Interviewer: The target is a phage terminase small subunit of the P27 family, from a Pirellulaceae bacterium: MKHPPPQHLDEQSRAKWSELLPILERRGDVDGGTMDALSCYCSAWSRWTAAEAKVSELGTVVKSPAGFPVANPYVSIAAAAQRQMRQWALELRLTPKSRGRKAESGEESAVSRILRVMDQQEATA

The starting antibody Fv is: VH: QVQLVQSGAEVKKPGASVKVSCKASGYDFSSSNINWVRQAPGQGLEWMGWILVRLGSTNYAQKVQGRVTMTADTSTSTAYMDLRSLRSDDTAVYYCARLHPERRDGEVKPSAVWGQGTTVTVSS VL: DIVMTQTPLSLSVTPGQPASISCKSSQSVLFGEYMNFLYWYLQKPGQPPQLLIYEASNRASGVPDRFSGSGSGTDFTLKISRVEAEDVGIYYCMQSLRTPKTFGQGTKVEIK

Modelled complex:
Amino acid sequence: MKHPPPQHLDEQSRAKWSELLPILERRGDVDGGTMDALSCYCSAWSRWTAAEAKVSELGTVVKSPAGFPVANPYVSIAAAAQRQMRQWALELRLTPKSRGRKAESGEESAVSRILRVMDQQEATA
Amino acid sequence: QVQLVQSGAEVKKPGASVKVSCKASGYDFSSSNINWVRQAPGQGLEWMGWILVRLGSTNYAQKVQGRVTMTADTSTSTAYMDLRSLRSDDTAVYYCARLHPERRDGEVKPSAVWGQGTTVTVSS
Amino acid sequence: DIVMTQTPLSLSVTPGQPASISCKSSQSVLFGEYMNFLYWYLQKPGQPPQLLIYEASNRASGVPDRFSGSGSGTDFTLKISRVEAEDVGIYYCMQSLRTPKTFGQGTKVEIK
């Protein structure tokens, strides 16, 4: 790989890097700035998916040591990671709107699907 | 009533692929994680990965990274695990599972559930 | 990876007597101050594993009260107050705080 993932990325982040890097390469969008942005996106994606798994396993409300219902801290972690992902996806032009083109008919990218699910979550919260 | 029902046993040669299905019933499939765990003959349990069905996100154990694909079809409530480039040490019983009790809005639902297991034998 | 170490690996028990299984993790599996991501499973002969204890100390639905879990952080114990013939099998602890999710080696429980 011409541009290997940074050493600080975990396994899940590095898998996402390998998925997305070819897209940027085909567009000629590879420089130090876009590689740093891709690293940030992949790191946020990894945090987001891990936090969402914990929300699925625990629910949005947990009990404090004293027995009172409190918000699951992973809800906030997921929301913050989701926001960072959206910001970096736009900077990297990974969505149809950020590319200045209409979405491809009949196909939805993995990034666009994730963003759609995030919007649904925010609307029902 | 919550069930995970897996596809039948498979016998494969080294280098082939296997795709195991896991059909869920009795709960909201799209709202949970499906984990895949395998057990080689006479050995303990080894986690292979999970799929977060709602998002389609996956996490794979490093040992199988690059050879495994986990997917889910919400229209049929079925999860799939595709393991490629099979080796003899992939011979095992493969389980799909919800490893945790389901929790929703502070309520703990029925206990975790495992599929019945799918025996995959890889022999030359 | 978080390594889960069970002791003993094998246990032979007279019916009606207690049994105790230890599980130690190489890193804490406690989520903040709230819960331990520590689970106990029993795999009876010829069956898939089944959940006994979730979050270190809570019995799963349908699990008899002779089973109890305790511990926090890195040290956990499963106790069976009076072992019965139906309790024969292999017991696994599992941590779910971090991926990869990891199991202990298993403890085989047999009746003398």
């Amino acid at each position: 790989m011409k541009h290997p993932p940074p050493q600080h990325l975990d396994e899940q982040s590095r898998a996402k890097w390998s998925e997305l890097l070819p897209i940027l390469e085909r567009r000629g969008d590879v420089d130090g700035g876009t590689m740093d942005a891709l690293s940030c996106y992949c790191s946020a994606w990894s945090r987001w998916t891990a936090a969402e798994a914990k929300v699925s396993e625990l629910g949005t409300v947990v009990k404090s040591p004293a027995g009172f219902p409190v918000a699951n801290p992973y809800v906030s972690i997921a929301a913050a990671a989701q926001r960072q992902m959206r910001q970096w996806a736009l900077e990297l032009r990974l969505t149809p709107k950020s590319r200045g083109r209409k979405a491809e008919s009949g196909e939805e990218s993995a990034v666009s699907r994730i963003l759609r699910v995030m919007d649904q979550q925010e609307a029902t919260a | 009533q919550v069930q995970l029902v897996q596809s039948g046993a498979e016998v494969k040669k080294p280098g082939a692929s296997v795709k195991v299905s896991c059909k869920a019933s009795g709960y909201d499939f799209s709202s949970s994680n499906i984990n895949w765990v395998r057990q080689a003959p006479g050995q303990g349990l080894e986690w292979m990965g999970w799929i977060l069905v709602r998002l389609g996100s996956t996490n794979y154990a490093q040992k199988v990274q690059g050879r495994v694909t986990m997917t889910a079809d919400t229209s049929t409530s079925t999860a799939y695990m595709d393991l490629r480039s099979l080796r003899s040490d992939d011979t095992a019983v493969y389980y799909c599972a919800r490893l945790h009790p389901e929790r929703r809005d502070g309520e703990v639902k029925p206990s975790a559930v495992w599929g019945q297991g799918t025996t995959v034998t890889v022999s030359s | 990876d978080i390594v889960m170490t069970q002791t003993p690996l094998s246990l032979s028990v007279t019916p009606g007597q207690p049994a105790s299984i230890s599980c130690k993790s190489s890193q804490s599996v406690l989520f903040g101050e709230y819960m331990n991501f520590l689970y106990w499973y029993l795999q009876k002969p010829g069956q898939p594993p089944q959940l006994l204890i979730y979050e270190a100390s809570n019995r799963a639905s349908g699990v008899p009260d002779r089973f109890s879990g305790s511990g926090s952080g890195t040290d956990f114990t499963l106790k069976i107050s009076r072992v019965e013939a139906e309790d024969v099998g292999i017991y696994y602890c599992m941590q779910s705080l971090r991926t990869p999710k990891t199991f202990g080696q298993g403890t085989k429980v047999e009746i003398k």

All structures and binding effects discussed here are computed, not measured.

The first step changes H:Asn33 to Ile, H:Leu99 to Pro and L:Phe37 to His. H: and L: mark the binder's heavy and light chains, unprefixed residues are the target's, and each chain is numbered sequentially. What happens?

Designer: The step is computed to be favorable, and this design becomes the incumbent, the best so far. H:Ile33 trades a hydrogen bond to Glu57 for contact with Ala53 and Ser56, while H:Pro99 settles against Glu57. L:His37 leaves Leu58, stays against Lys54 and hydrogen-bonds to Tyr74, which a phenylalanine ring cannot do. Any of the three changes could be responsible.

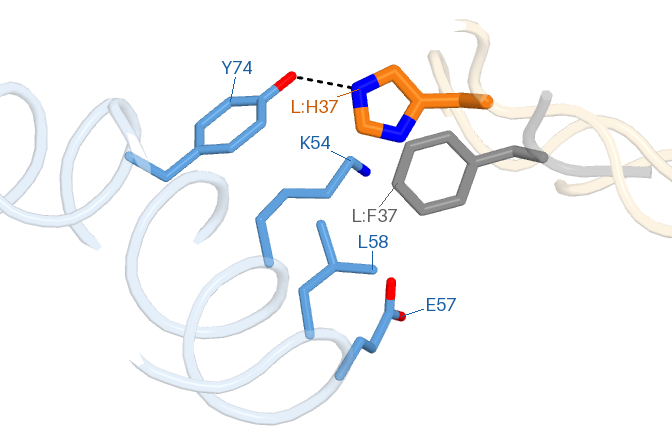
L:Phe37 to His near Lys54, Leu58 and Tyr74, with the old side chain gray, the new one orange and target residues blue. In every panel, a dashed line is a polar contact in that particular model; the discussion ignores those that don't recur across predictions.

Interviewer: What about L:Phe31 to Leu with L:His37 to Pro?

Designer: That scores far below the incumbent. L:Phe31 normally covers Pro73, Tyr74 and Ile77, and L:His37 also holds Tyr74. The variant cannot be placed reliably on the target, so I can only infer that losing both rings undermines this patch.

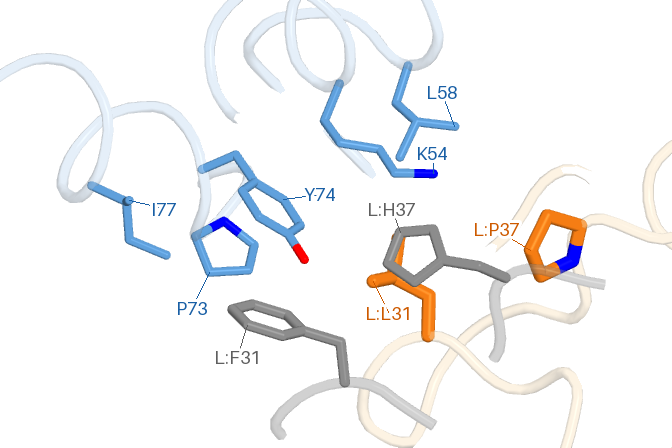
L:Phe31 to Leu and L:His37 to Pro, with Lys54, Pro73, Tyr74 and Ile77.

Interviewer: And H:Ile33 to Asn, H:Arg103 to Tyr and L:His37 to Phe?

Designer: Together they are computed to be strongly unfavorable. H:Asn33 bonds to the backbone of Ala53, and H:Tyr103 gains a backbone bond with Glu57 and contact with Leu58. But the isoleucine's nonpolar contacts and the histidine's bond to Tyr74 are gone, and those may be worth more.

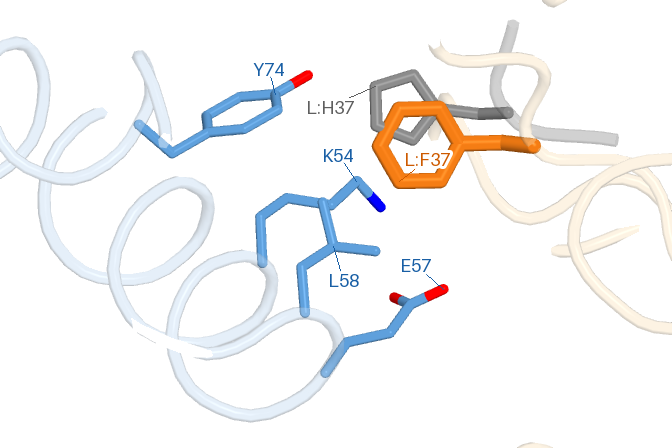
L:His37 to Phe among Lys54, Glu57, Leu58 and Tyr74.

Interviewer: Next come H:Trp50 to Asn, H:Leu55 to Pro, L:Tyr34 to Leu and L:Asn58 to Asp.

Designer: This scores far below the incumbent, with no dependable model of the complex. It removes the tryptophan on Ala53, the leucine on Trp48 and Glu52, and the tyrosine on Ser64 and Pro65, whereas L:Asn58 only grazes Lys63. Losing so much buried surface is a plausible cause.

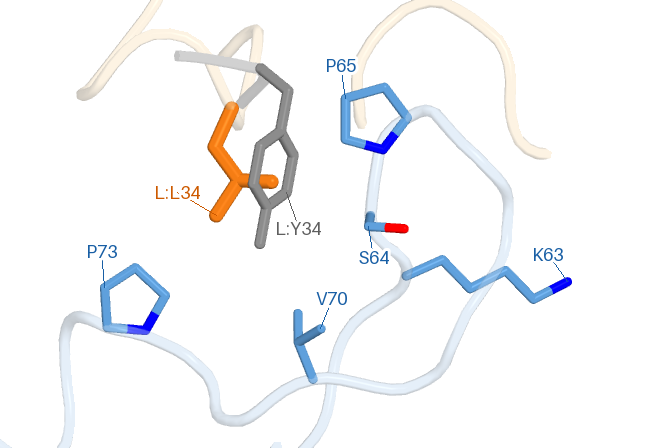
L:Tyr34 to Leu beside Lys63, Ser64 and Pro65.

Interviewer: How do H:Ile33 to Leu, H:Gly56 to Arg, H:Ser57 to Ala and H:Pro110 to Val fare?

Designer: The combination scores above the incumbent, and all four carry forward. H:Leu33 keeps Ala53 and shifts from Ser56 to Glu57, H:Ala57 rests on Thr49, and H:Val110 makes no lasting contact. H:Arg56 lies against Arg113. Like charges usually repel, although arginines can stack, so its contribution is unclear. Elsewhere, H:Arg103 and L:Leu97 gain hydrogen bonds to Leu58 and Lys54, respectively.

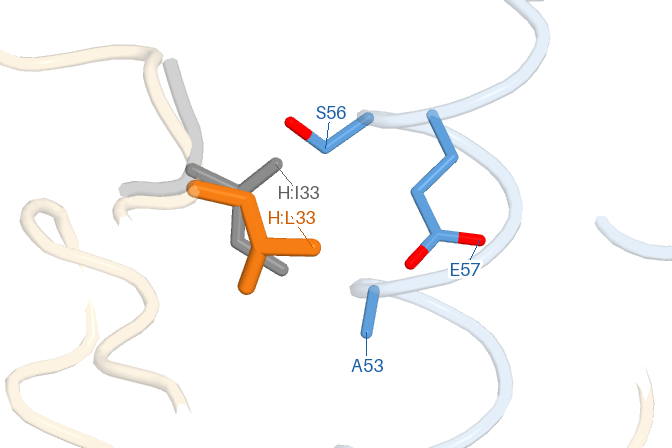
H:Ile33 to Leu next to Ala53, Ser56 and Glu57.

Interviewer: Suppose H:His100 to Gln joins L:Phe31 to Leu and L:His37 to Pro.

Designer: That is computed to be unfavorable. H:Gln100 still meets Glu57, but L:Leu31 no longer reaches Ile77, and L:Pro37 gives up Lys54 and Tyr74. The light-chain pair seems the likelier cause.

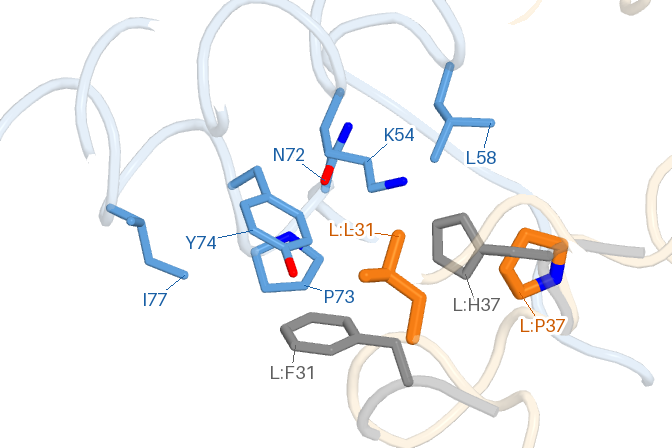
L:Phe31 to Leu and L:His37 to Pro near Lys54, Pro73, Tyr74 and Ile77.

Interviewer: What of H:Ser31 to Thr, H:Trp50 to Tyr, H:Leu52 to Trp and L:Leu97 to Asp?

Designer: The design scores far below the incumbent. H:Tyr50 only brushes Ala53, while the bulky H:Trp52 contacts Glu52 and Ala53, and H:Leu55 loses Glu52. H:Thr31 stays marginal and L:Asp97 keeps the backbone bond to Lys54. Crowding along the helix is possible, but the contacts do not fully explain so large a drop.

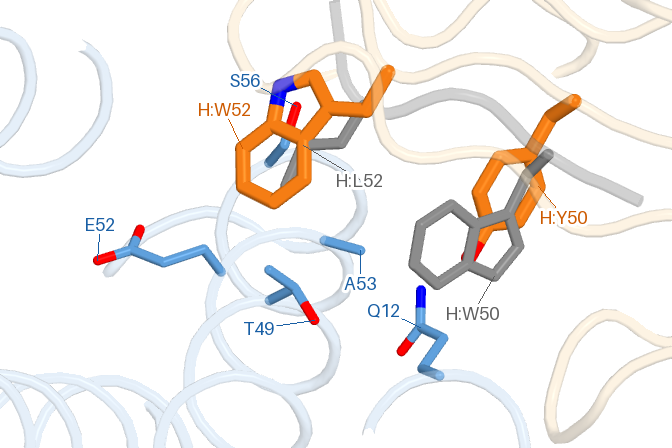
H:Leu52 to Trp and H:Trp50 to Tyr beside Thr49, Glu52 and Ala53.

Interviewer: And H:Pro101 to Gln, L:Phe31 to Leu and L:Leu97 to Tyr?

Designer: These are computed to be unfavorable. H:Gln101 gains a bond to the backbone of Leu58 as H:Arg103 loses one, and L:Tyr97 preserves the backbone bond to Lys54. L:Leu31 again misses Ile77, suggesting that leucine is too small for this hydrophobic patch.

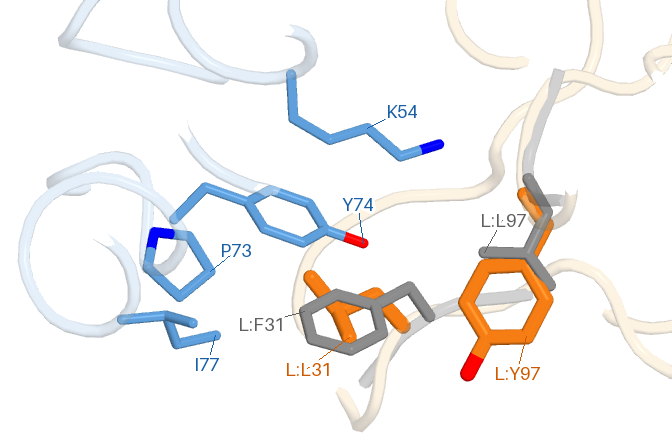
L:Phe31 to Leu and L:Leu97 to Tyr, with Lys54, Pro73, Tyr74 and Ile77.

Interviewer: What about H:Asn59 to His with L:Thr99 to Tyr?

Designer: The pair is computed to be favorable and gives the new incumbent. H:His59 hydrogen-bonds to Gln12 as the asparagine does, and L:Tyr99 just skims Ala50 and Ala53. The benefit may be indirect: H:Trp50 picks up Thr49, H:Leu52 picks up Ala53 and H:Pro99 regains Glu57, although some other contacts lapse.

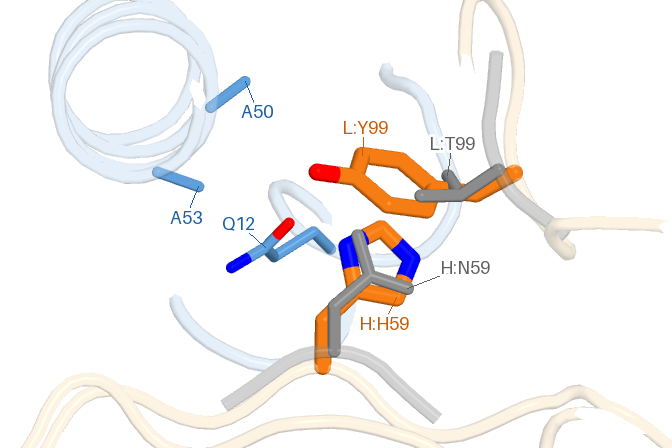
H:Asn59 to His and L:Thr99 to Tyr, with Gln12, Ala50 and Ala53.

Interviewer: Now take H:Leu55 to Ala, L:Tyr39 to Arg and L:Tyr54 to Leu.

Designer: That scores below the incumbent. H:Ala55 retains Trp48 but loses Glu52 and Val117. L:Arg39 bonds to the backbone of Glu57, L:Leu54 remains at the fringe of Leu58, and H:Pro101 comes off Leu58 and Gly59. The new bond apparently does not repay the lost packing.

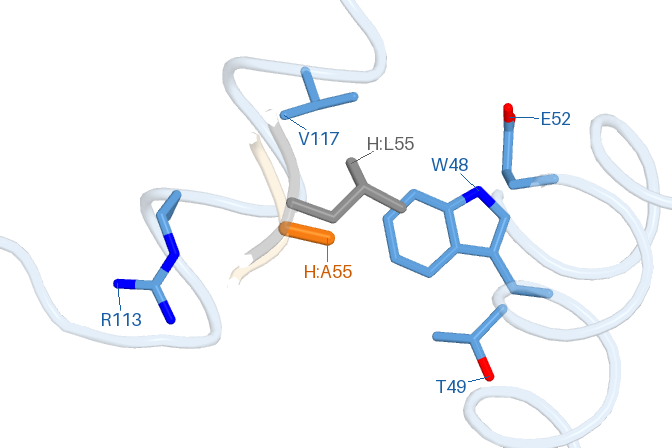
H:Leu55 to Ala near Trp48, Glu52 and Val117.

Interviewer: How about H:Leu52 to Thr, L:Phe31 to Trp and L:Tyr34 to Arg?

Designer: This step is computed to be unfavorable. The shorter, polar H:Thr52 lets go of Thr49, Glu52 and Ala53, and L:Arg34 keeps Pro65 but not Ser64. L:Trp31 holds Tyr74 and Ile77 and adds Pro73, so the cost may lie with the other two changes.

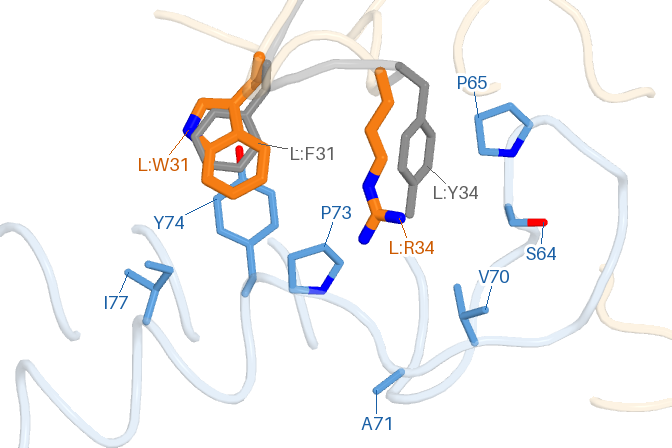
L:Phe31 to Trp and L:Tyr34 to Arg among Ser64, Pro65, Pro73, Tyr74 and Ile77.

Interviewer: What follows from H:Pro99 to Leu, H:His100 to Gln, H:Arg103 to Ile and H:Val108 to Pro?

Designer: The design scores about level with the incumbent, which stays. H:Leu99 still meets Glu57, and H:Gln100 sits clear of the target, like the histidine. H:Ile103 loosens contact with Val61, while H:Pro108 adds Val62 to Val61 and Lys63. Elsewhere, bonds form to Ser56 and Glu57 as contacts with Ala53 and Val117 lapse, so gains and losses may cancel.

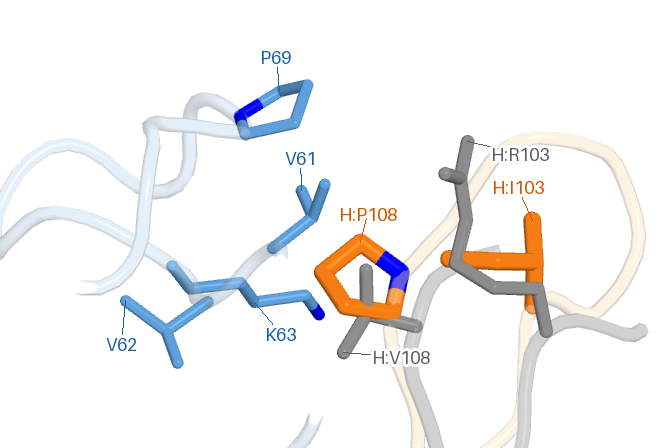
H:Val108 to Pro and H:Arg103 to Ile beside Val61, Val62 and Lys63.

Interviewer: And H:Glu107 to Asn, L:Phe31 to Lys, L:Tyr54 to His and L:Ser96 to Asn?

Designer: The set scores below the incumbent. L:Lys31 loses Ile77 and brings a charge to a hydrophobic surface, probably a poor match. L:Asn96 keeps its backbone bond to Lys54, but the side-chain bond switches from Lys54 to Glu57. The other two positions remain peripheral.

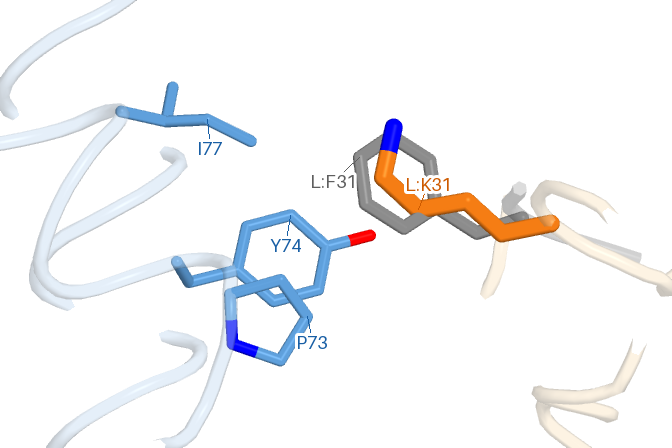
L:Phe31 to Lys near Pro73, Tyr74 and Ile77.

Interviewer: What about H:Arg56 to Gly, H:His59 to Asn and L:His37 to Leu?

Designer: They are computed to be unfavorable. H:Gly56 loses Arg113, while H:Asn59 still bonds to Gln12. L:Leu37 touches Lys54 and Tyr74 but cannot hydrogen-bond to the tyrosine, and L:Ser96 loses its side-chain bond to Lys54. This fits a preference for L:His37 without isolating it.

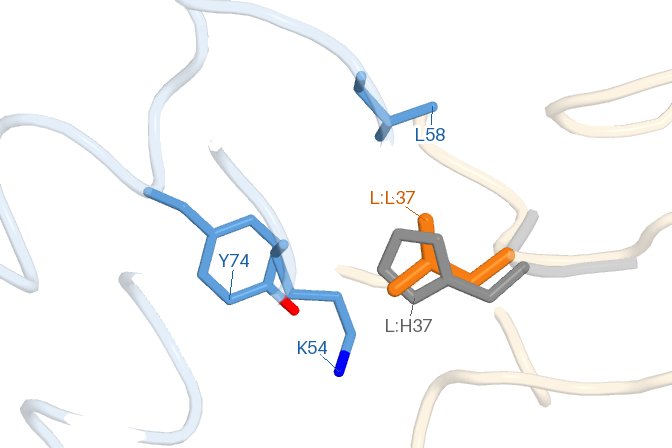
L:His37 to Leu beside Lys54, Leu58 and Tyr74.

Interviewer: Which design comes out best overall?

Designer: The one from the ninth step, which scores far above the start and has a confidently predicted interface. Its new residues are H:Leu33, H:Arg56, H:Ala57, H:His59, H:Pro99, H:Val110, L:His37 and L:Tyr99.

Its sequence is: VH: QVQLVQSGAEVKKPGASVKVSCKASGYDFSSSLINWVRQAPGQGLEWMGWILVRLRATHYAQKVQGRVTMTADTSTSTAYMDLRSLRSDDTAVYYCARPHPERRDGEVKVSAVWGQGTTVTVSS VL: DIVMTQTPLSLSVTPGQPASISCKSSQSVLFGEYMNHLYWYLQKPGQPPQLLIYEASNRASGVPDRFSGSGSGTDFTLKISRVEAEDVGIYYCMQSLRYPKTFGQGTKVEIK

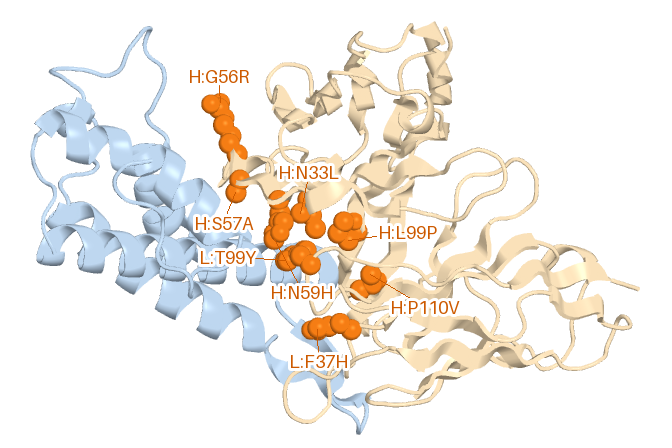
The whole final complex, with the target pale blue, the binder pale orange and side chains that differ from the start as orange spheres.

Interviewer: What does this target want from a binder?

Designer: Every step combines changes, so preferences at single positions are inferences. Along the helix from Trp48 to Leu58, the predictions favor nonpolar side chains: H:Trp50, H:Leu33, H:Leu52 and H:Leu55. Polar anchors accompany them, with H:His59 bonding to Gln12, L:Ser96 bonding to Lys54 and L:Lys101 forming a salt bridge with Glu57.

On the neighboring surface they favor rings: L:Phe31 over Tyr74 and Ile77, L:Tyr34 against Ser64 and Pro65, and the hydrogen-bonding L:His37 at Tyr74. Parts of CDR-H3 appear more tolerant. The predictions argue against replacing L:His37, putting a smaller or charged residue in place of L:Phe31, shrinking the hydrophobic residues of CDR-H2, or assuming that a new hydrogen bond makes up for lost packing.